# Changing a minibinder against an acyl dehydratase

The target is an acyl dehydratase from a Chloroflexota bacterium.

Target sequence: MNIDINNIQIGQSFSQVVVENLSRTQIVQYAGVSGDFNPLHTDELFATEIAGYPSTFAHGMLGMALTGKAISSLFGSVNIKKYGVRFQNIIFPGDTLTTTLVIDSVETIENKKFVKINIHTLNQNEKIVIKGNAIIVNF

Starting binder sequence: MLKIRIEANLNGGKNAWMRIEIVDEDGKTVFRGEAEVDEDGEKTVDLEFFDDSLDRDAVRDFAFRLAHQFFSAVDN

In silico complex, binder last:
Amino acid sequence: MNIDINNIQIGQSFSQVVVENLSRTQIVQYAGVSGDFNPLHTDELFATEIAGYPSTFAHGMLGMALTGKAISSLFGSVNIKKYGVRFQNIIFPGDTLTTTLVIDSVETIENKKFVKINIHTLNQNEKIVIKGNAIIVNF
Amino acid sequence: MLKIRIEANLNGGKNAWMRIEIVDEDGKTVFRGEAEVDEDGEKTVDLEFFDDSLDRDAVRDFAFRLAHQFFSAVDN
């Protein structure tokens, strides 16, 4: 989907499912790509019996990557000038994550439109796993 | 020639931070990436590009890899 950055309004909201039923395989693949092989993400017995979590879980940075992908998927070819997140809750295997982008402000400087976006990613139980912000600019 | 500066303070796992800056040949910062762990253990990552000169995907991937190593070092 390509939302036109020139035709958006403050308070407008856009949502996208960024992952459905996140698999343990996807988490292990991300461990390989990222180089982060912490056993909390990859070793079920370690995560549960040593560390005391309900299961292995995703890297927070995988959540940041998935959340950021929503910007490209919704707005298409835009320049992401700024992107920041705060990690709120753990992402577990089986989670379905939905990212929502809310237009916070629109400012035109020298014929470029700068759009500030508030971001949140919720799991299937409506718990926030990532809270974020971005600034995007049209080309 | 671009310069990459990486600075970090692990600070015993609280109020820890890492900063990546990419600086162009004129001394201008063209990218900044920051990762932090505050005193309550909450983690943040912030990326900012200051101009259009860089391959954003490549720089983002590089910054992500460093943030992973930083959080791993703080958590271990």

However plausible they look, all structures and binding effects here are computed predictions, not measurements.

## Variant 1

Would you keep or drop a variant with p.Glu42Gln and p.Leu47Val, judged against the template (the best design so far, here the starting binder)?

Result: Drop it; predicted binding suffers badly.

Both changes lie in the binder's fourth strand. Neutral Gln42 loses glutamate's salt bridge to target Arg86. Leu47 rests against target Met64 and pairs its backbone with Tyr83, whereas the shorter Val47 pairs with Lys81 in a different pose. Either change could have unsettled the strand.

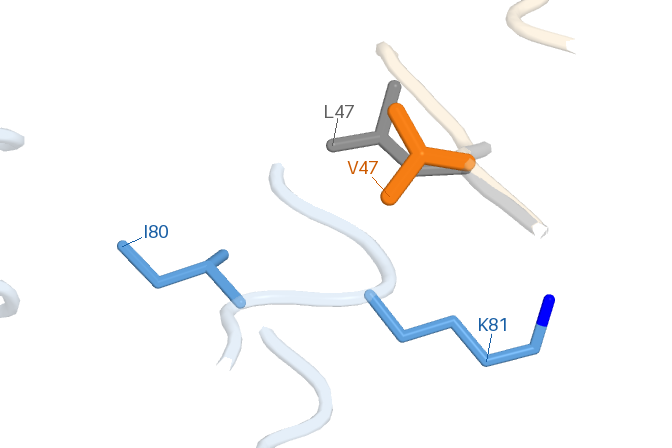
The p.Leu47Val change near target Ile80 and Lys81, with the old binder laid onto the new pose, the old side chain gray, the new one orange and target residues blue. Here and below, any dashes link polar atoms that lie close in one sampled model; the description keeps to bonds found in a majority of the models.

## Variant 2

How would binding shift if the binder's first helix took on p.Phe64Tyr and p.Arg65Ala?

Result: It would probably strengthen, and this variant becomes the template.

Tyr64 preserves the aromatic contact with target Met61, Met64 and Ala65. The binder's Ala65 gives up arginine's hydrogen bond to the target's Val33 backbone, while binder Phe71 gains contact with target Phe87. The helix may sit more snugly, though neither change can be credited alone.

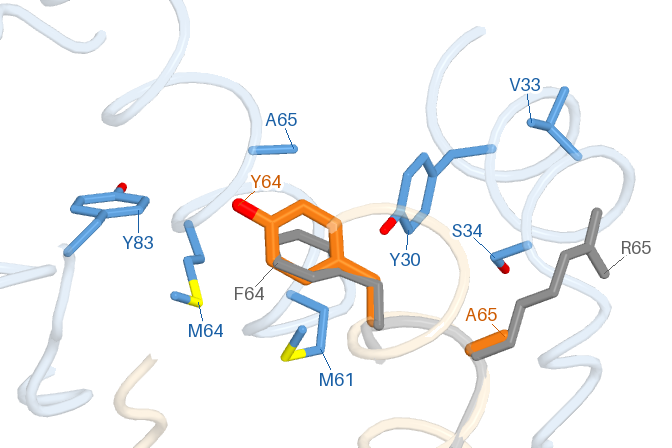
The p.Phe64Tyr and p.Arg65Ala changes with target Tyr30, Val33, Ser34, Met61, Met64, Ala65 and Tyr83.

## Variant 3

Does combining p.Phe49Asp with p.His68Leu weaken the interaction?

Result: Yes, it is predicted to weaken sharply, so the template stays.

In the helix, Leu68 touches the same target residues as histidine but cannot hydrogen-bond to Tyr30 or Asp36. In the strand, Asp49 retains only part of the hydrogen bonding to the target's Lys81 backbone. Covering polar groups with a nonpolar leucine may be costly, as may trading a ring for a charge.

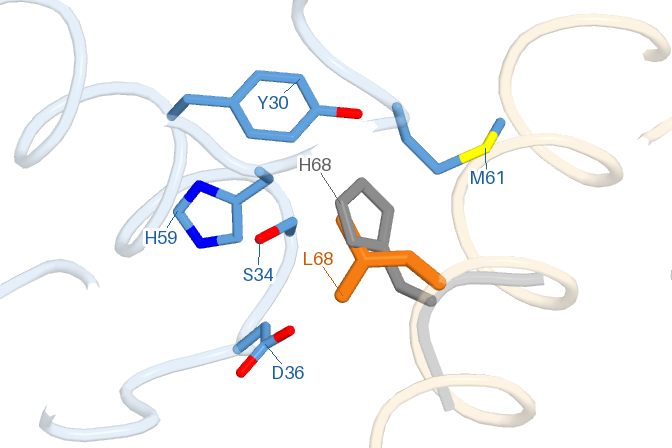
The p.His68Leu change among target Tyr30, Ser34, Asp36, His59 and Met61.

## Variant 4

Does the variant with p.Glu42Ile and p.Lys43Ile bind less well than the template?

Result: Yes, far less well in the prediction, and it is set aside.

Ile42 still touches target Arg86 but has no charge for a salt bridge. Position 43 loses its backbone pairing with target Phe87 and meets Met61 instead, as the binder takes a different pose. This end of the strand seems to need more than nonpolar contact.

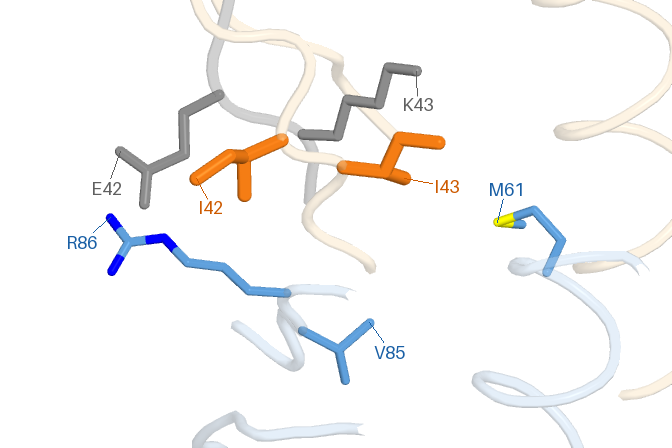
The p.Lys43Ile and p.Glu42Ile changes near target Met61, Val85 and Arg86, with the old binder laid onto the new pose.

## Variant 5

Quick sanity check on p.Glu42Lys with p.Phe71Arg: gain, loss, or wash?

Result: A large predicted loss; the template is unchanged.

Lys42 replaces the salt bridge with a positive charge beside the target's positive Arg86. In the helix, Arg71 still reaches target Phe87 but loses phenylalanine's contact with Met61. Charge repulsion and a poorer hydrophobic fit could both contribute.

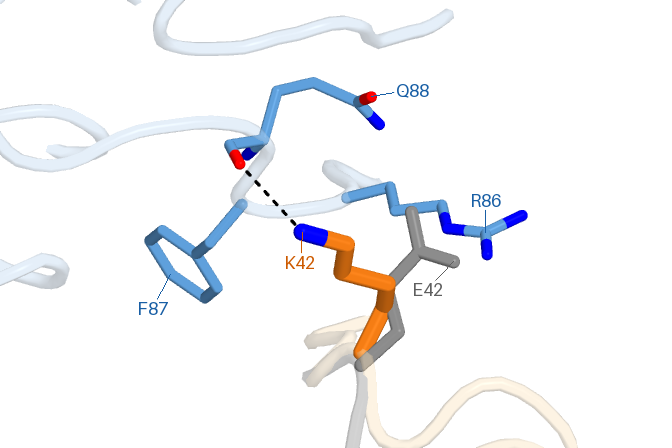
The p.Glu42Lys change beside target Arg86, Phe87 and Gln88.

## Variant 6

Would you expect p.Val45Met with p.Ala67Lys to destabilise the complex?

Result: Yes, it is likely to be strongly destabilised, so neither change is kept.

Met45 preserves valine's contacts with target Met61, Met64 and Phe87, and its backbone pairing with Val85. In the helix, Ala67 nestles against target Met61, whereas Lys67 finds no lasting partner. A long, charged side chain beside this hydrophobic patch is the likelier problem.

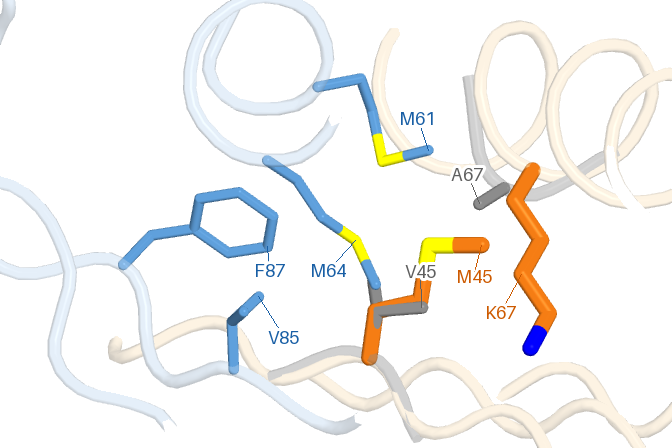
The p.Val45Met and p.Ala67Lys changes with target Met61, Met64, Val85 and Phe87.

## Variant 7

Would you keep or drop the variant with p.Phe50Tyr and p.Ala67Ile?

Result: Either way; predicted binding hardly shifts, and the template stays.

Loop residue Phe50 only grazes target Lys81, so little is at stake when Tyr50 loses that contact. Ile67 still leans on target Met61, suggesting that this position has room for a larger side chain if it is nonpolar.

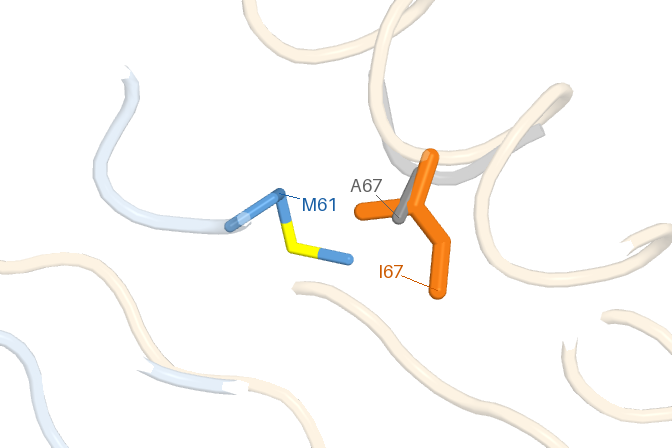
The p.Ala67Ile change next to target Met61.

## Variant 8

How would binding shift if the binder took on p.Phe49Val and p.Tyr64Met?

Result: It would likely weaken, so the template is retained.

Val49 still pairs with the backbone of target Lys81, though with reduced hydrogen bonding. The binder's new Met64 touches the target's Met61 and Met64 but no longer its Ala65. A flexible methionine may fill this surface less well than a ring, but both changes remove an aromatic group and either could be responsible.

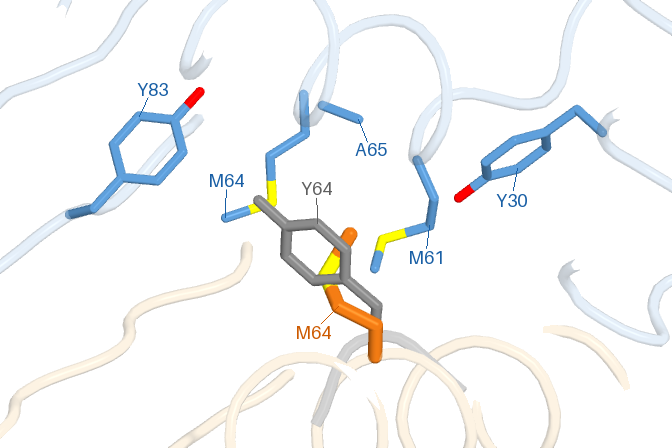
The p.Tyr64Met change with target Tyr30, Met61, Met64, Ala65 and Tyr83.

## Variant 9

Does pairing p.Glu42Val with p.Glu48Asp weaken the interaction?

Result: Yes, severely according to the prediction, and the variant is dropped.

The binder cannot be placed reliably, so its new contacts are unknown. Valine cannot form Glu42's salt bridge to target Arg86, and aspartate shortens the strand side chain that lies against target Lys82. The lost charge at position 42 is a plausible cause, consistent with the earlier variants there.

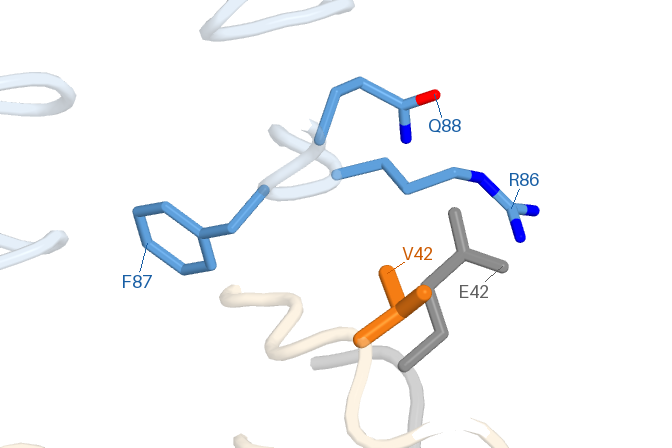
The p.Glu42Val change near target Arg86, Phe87 and Gln88, with the variant laid onto the earlier design's pose.

## Variant 10

Does the variant with p.Leu47Phe and p.His68Tyr bind less well than the template?

Result: Yes, it is expected to bind far less well; the template stands.

Phe47 maintains leucine's contact with target Met64 and its pairing with Tyr83. Tyr68 hydrogen-bonds to target Tyr30 but loses Asp36 and His59. Binder Glu48 gains a salt bridge to target Lys81, apparently too little to compensate. Losing Asp36 may matter, and either larger side chain could crowd the interface.

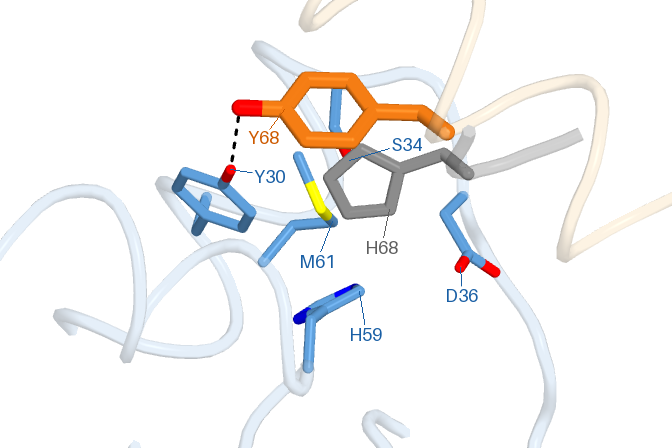
The p.His68Tyr change among target Tyr30, Ser34, Asp36, His59 and Met61.

## Variant 11

Quick sanity check on p.Leu47His with p.Glu48Lys: gain, loss, or wash?

Result: A heavy predicted loss, and both changes are discarded.

No dependable binding pose emerges, so any explanation rests on the template. There, Leu47 meets target Met64, and Glu48 lies along Lys82. A polar histidine may suit the methionine poorly, while Lys48 would bring positive charge toward target Lys81 and Lys82.

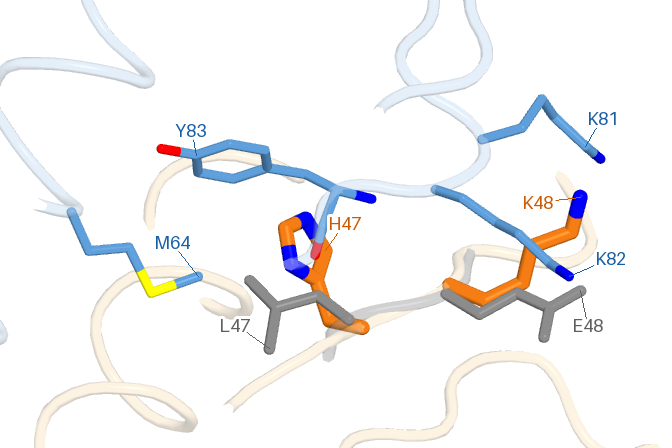
The p.Leu47His and p.Glu48Lys changes near target Met64, Lys81, Lys82 and Tyr83, with the variant laid onto the earlier design's pose.

## Variant 12

Would you expect p.Lys43Arg with p.His68Ser to destabilise the complex?

Result: No, it is likely stabilised, and this variant becomes the template.

Arg43 preserves the backbone pairing with target Phe87. Ser68 gives up Tyr30, Ser34 and His59 but still touches Met61 and hydrogen-bonds to Asp36, a bond that leucine and tyrosine both lacked. Binder Ala65 now meets target Ser34, while binder Gln69 hydrogen-bonds to the Ser34 backbone and touches Gly35. The small serine may let the helix approach more closely, although it is not tested alone.

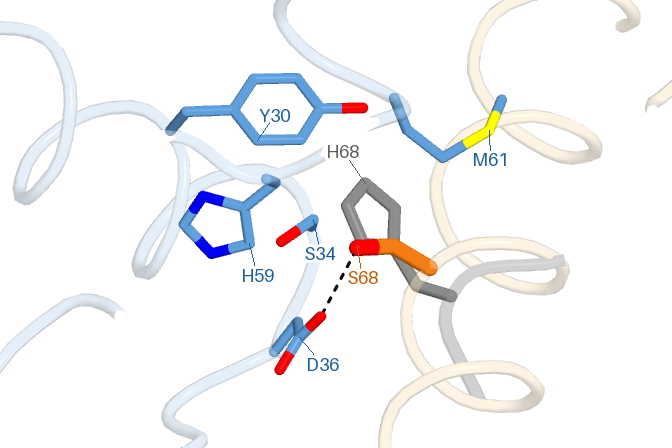
The p.His68Ser change with target Tyr30, Ser34, Asp36, His59 and Met61.

## Variant 13

Would you keep or drop the variant with p.Glu48Pro and p.Gln69Arg?

Result: Drop it; modelled binding suffers greatly.

The binder's position becomes uncertain. Proline lacks a backbone amide hydrogen and tends to distort strands, so it could disrupt the pairing on either side of Glu48, which normally lies against target Lys82. In the helix, arginine may be too long to reproduce Gln69's fit against target Ser34 and Gly35.

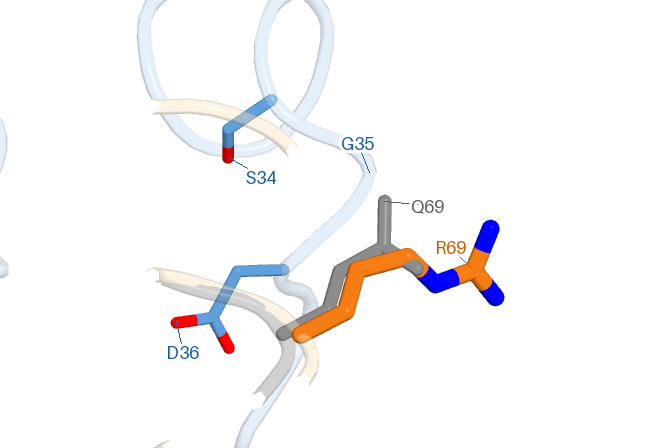
The p.Gln69Arg change near target Ser34, Gly35 and Asp36, with the variant laid onto the earlier design's pose.

## Variant 14

How would binding shift if the binder took on p.Glu42Asp and p.Asp46Asn?

Result: It would probably stay about the same, and the template remains.

Asp42 maintains the salt bridge to target Arg86, and binder Asp38 also engages that arginine. Further along the strand, position 46 only brushes target Tyr83, Gly84 and Val85, before and after. Together with the other variants at position 42, this suggests that negative charge matters more than length there.

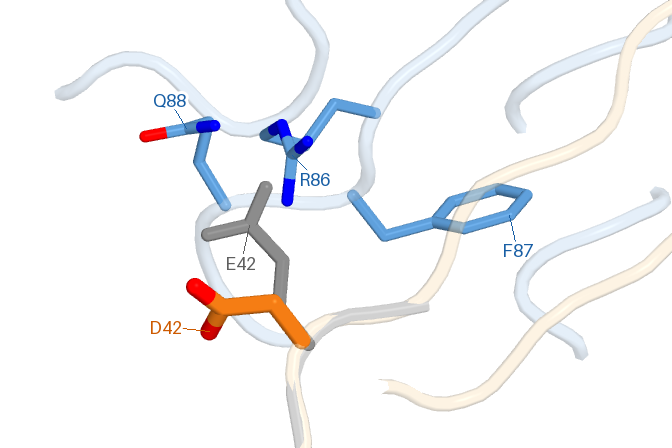
The p.Glu42Asp change beside target Arg86, Phe87 and Gln88.

## Variant 15

Does combining p.Arg43Lys with p.Val45Met weaken the interaction?

Result: No, the predicted interaction is essentially unaffected, and the template is kept.

Lys43 pairs with target Phe87 through its backbone, as arginine does. Met45 again preserves the contacts with target Met61, Met64, Val85 and Phe87. In hindsight, this points toward Lys67 as the problem in variant 6 and Ser68 as the benefit in variant 12, although the accompanying changes differ.

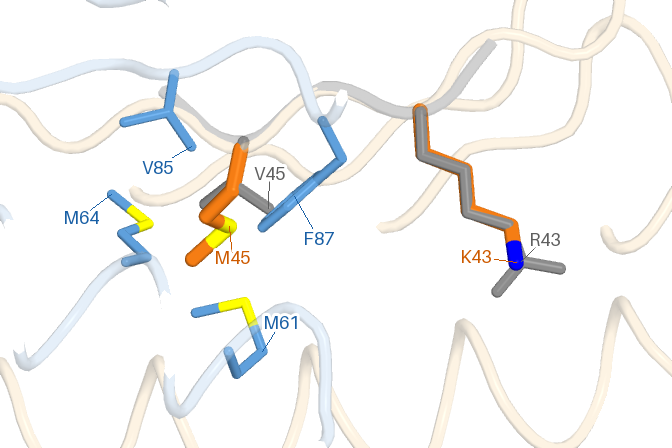
The p.Val45Met and p.Arg43Lys changes with target Met61, Met64, Val85 and Phe87.

## Variant 16

Does the variant with p.Arg56Lys and p.Arg60Met bind less well than the template?

Result: No, it is predicted to bind better and becomes the template.

Both changes lie early in the helix. Lys56 retains the hydrogen bond to the target's Ile80 backbone, and also touches Val78 and bonds to its backbone. Arg60 has no steady partner, whereas nonpolar Met60 settles against target Ile80. Binder Asp57 gains a hydrogen bond to target Ser77, and binder Tyr64 reaches Tyr83. This broader interface probably explains the gain, with the credit undivided between the changes.

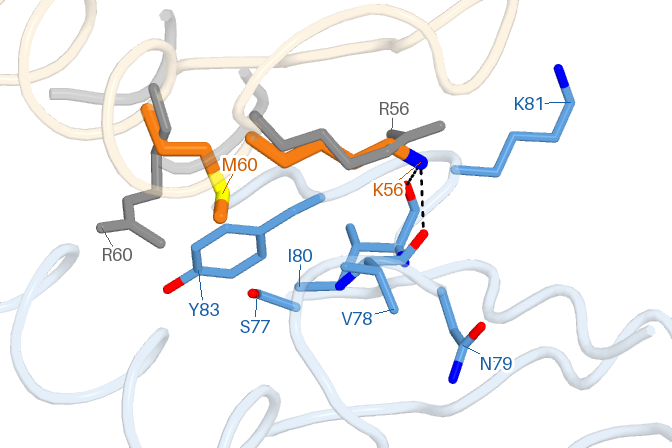
The p.Arg56Lys and p.Arg60Met changes with target Ser77, Val78, Asn79, Ile80, Lys81 and Tyr83.

## The best design

Variant 16 is the best overall, carrying p.Lys43Arg, p.Arg56Lys, p.Arg60Met, p.Phe64Tyr, p.Arg65Ala and p.His68Ser. It is predicted to bind far better than the starting binder, with a confidently modelled interface.

Final binder sequence: MLKIRIEANLNGGKNAWMRIEIVDEDGKTVFRGEAEVDEDGERTVDLEFFDDSLDKDAVMDFAYALASQFFSAVDN

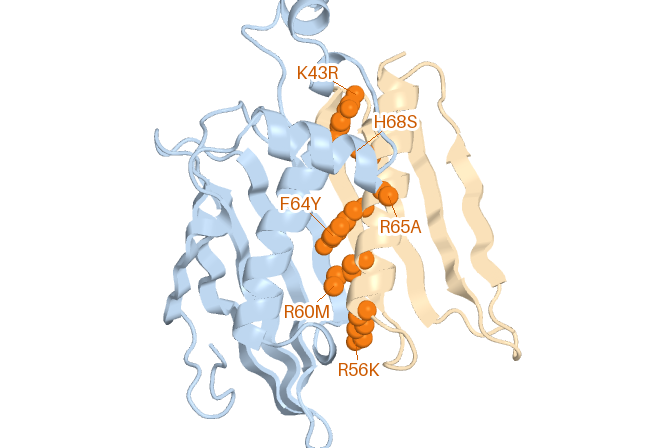
The whole final complex, with the target pale blue, the binder pale orange and side chains that differ from the start as orange spheres.

## What this target wants

The predictions favor a binder strand whose positions 43, 45, 47 and 49 pair with the backbone of target Phe87, Val85, Tyr83 and Lys81. They favor glutamate or aspartate at 42 for target Arg86, glutamate at 48 for Lys81 and Lys82, and lysine or arginine at 43.

The target's hydrophobic patch around Met61, Met64 and Phe87 appears best served by valine or methionine at binder position 45, leucine at 47, aromatic rings at 64 and 71, and alanine or isoleucine at 67.

At the margins, the preferred binder has Lys56 and Met60 facing target Val78 and Ile80. It also has a small Ala65, a Ser68 that hydrogen-bonds to target Asp36, and Gln69 against Ser34 and Gly35.

The predictions discourage removing the negative charge at 42, placing positive charge at 48, 67 or 71, putting proline in the paired strand, replacing Leu47 or Phe49, and using leucine or tyrosine at 68. All these changes come in pairs, so their individual effects remain inferences.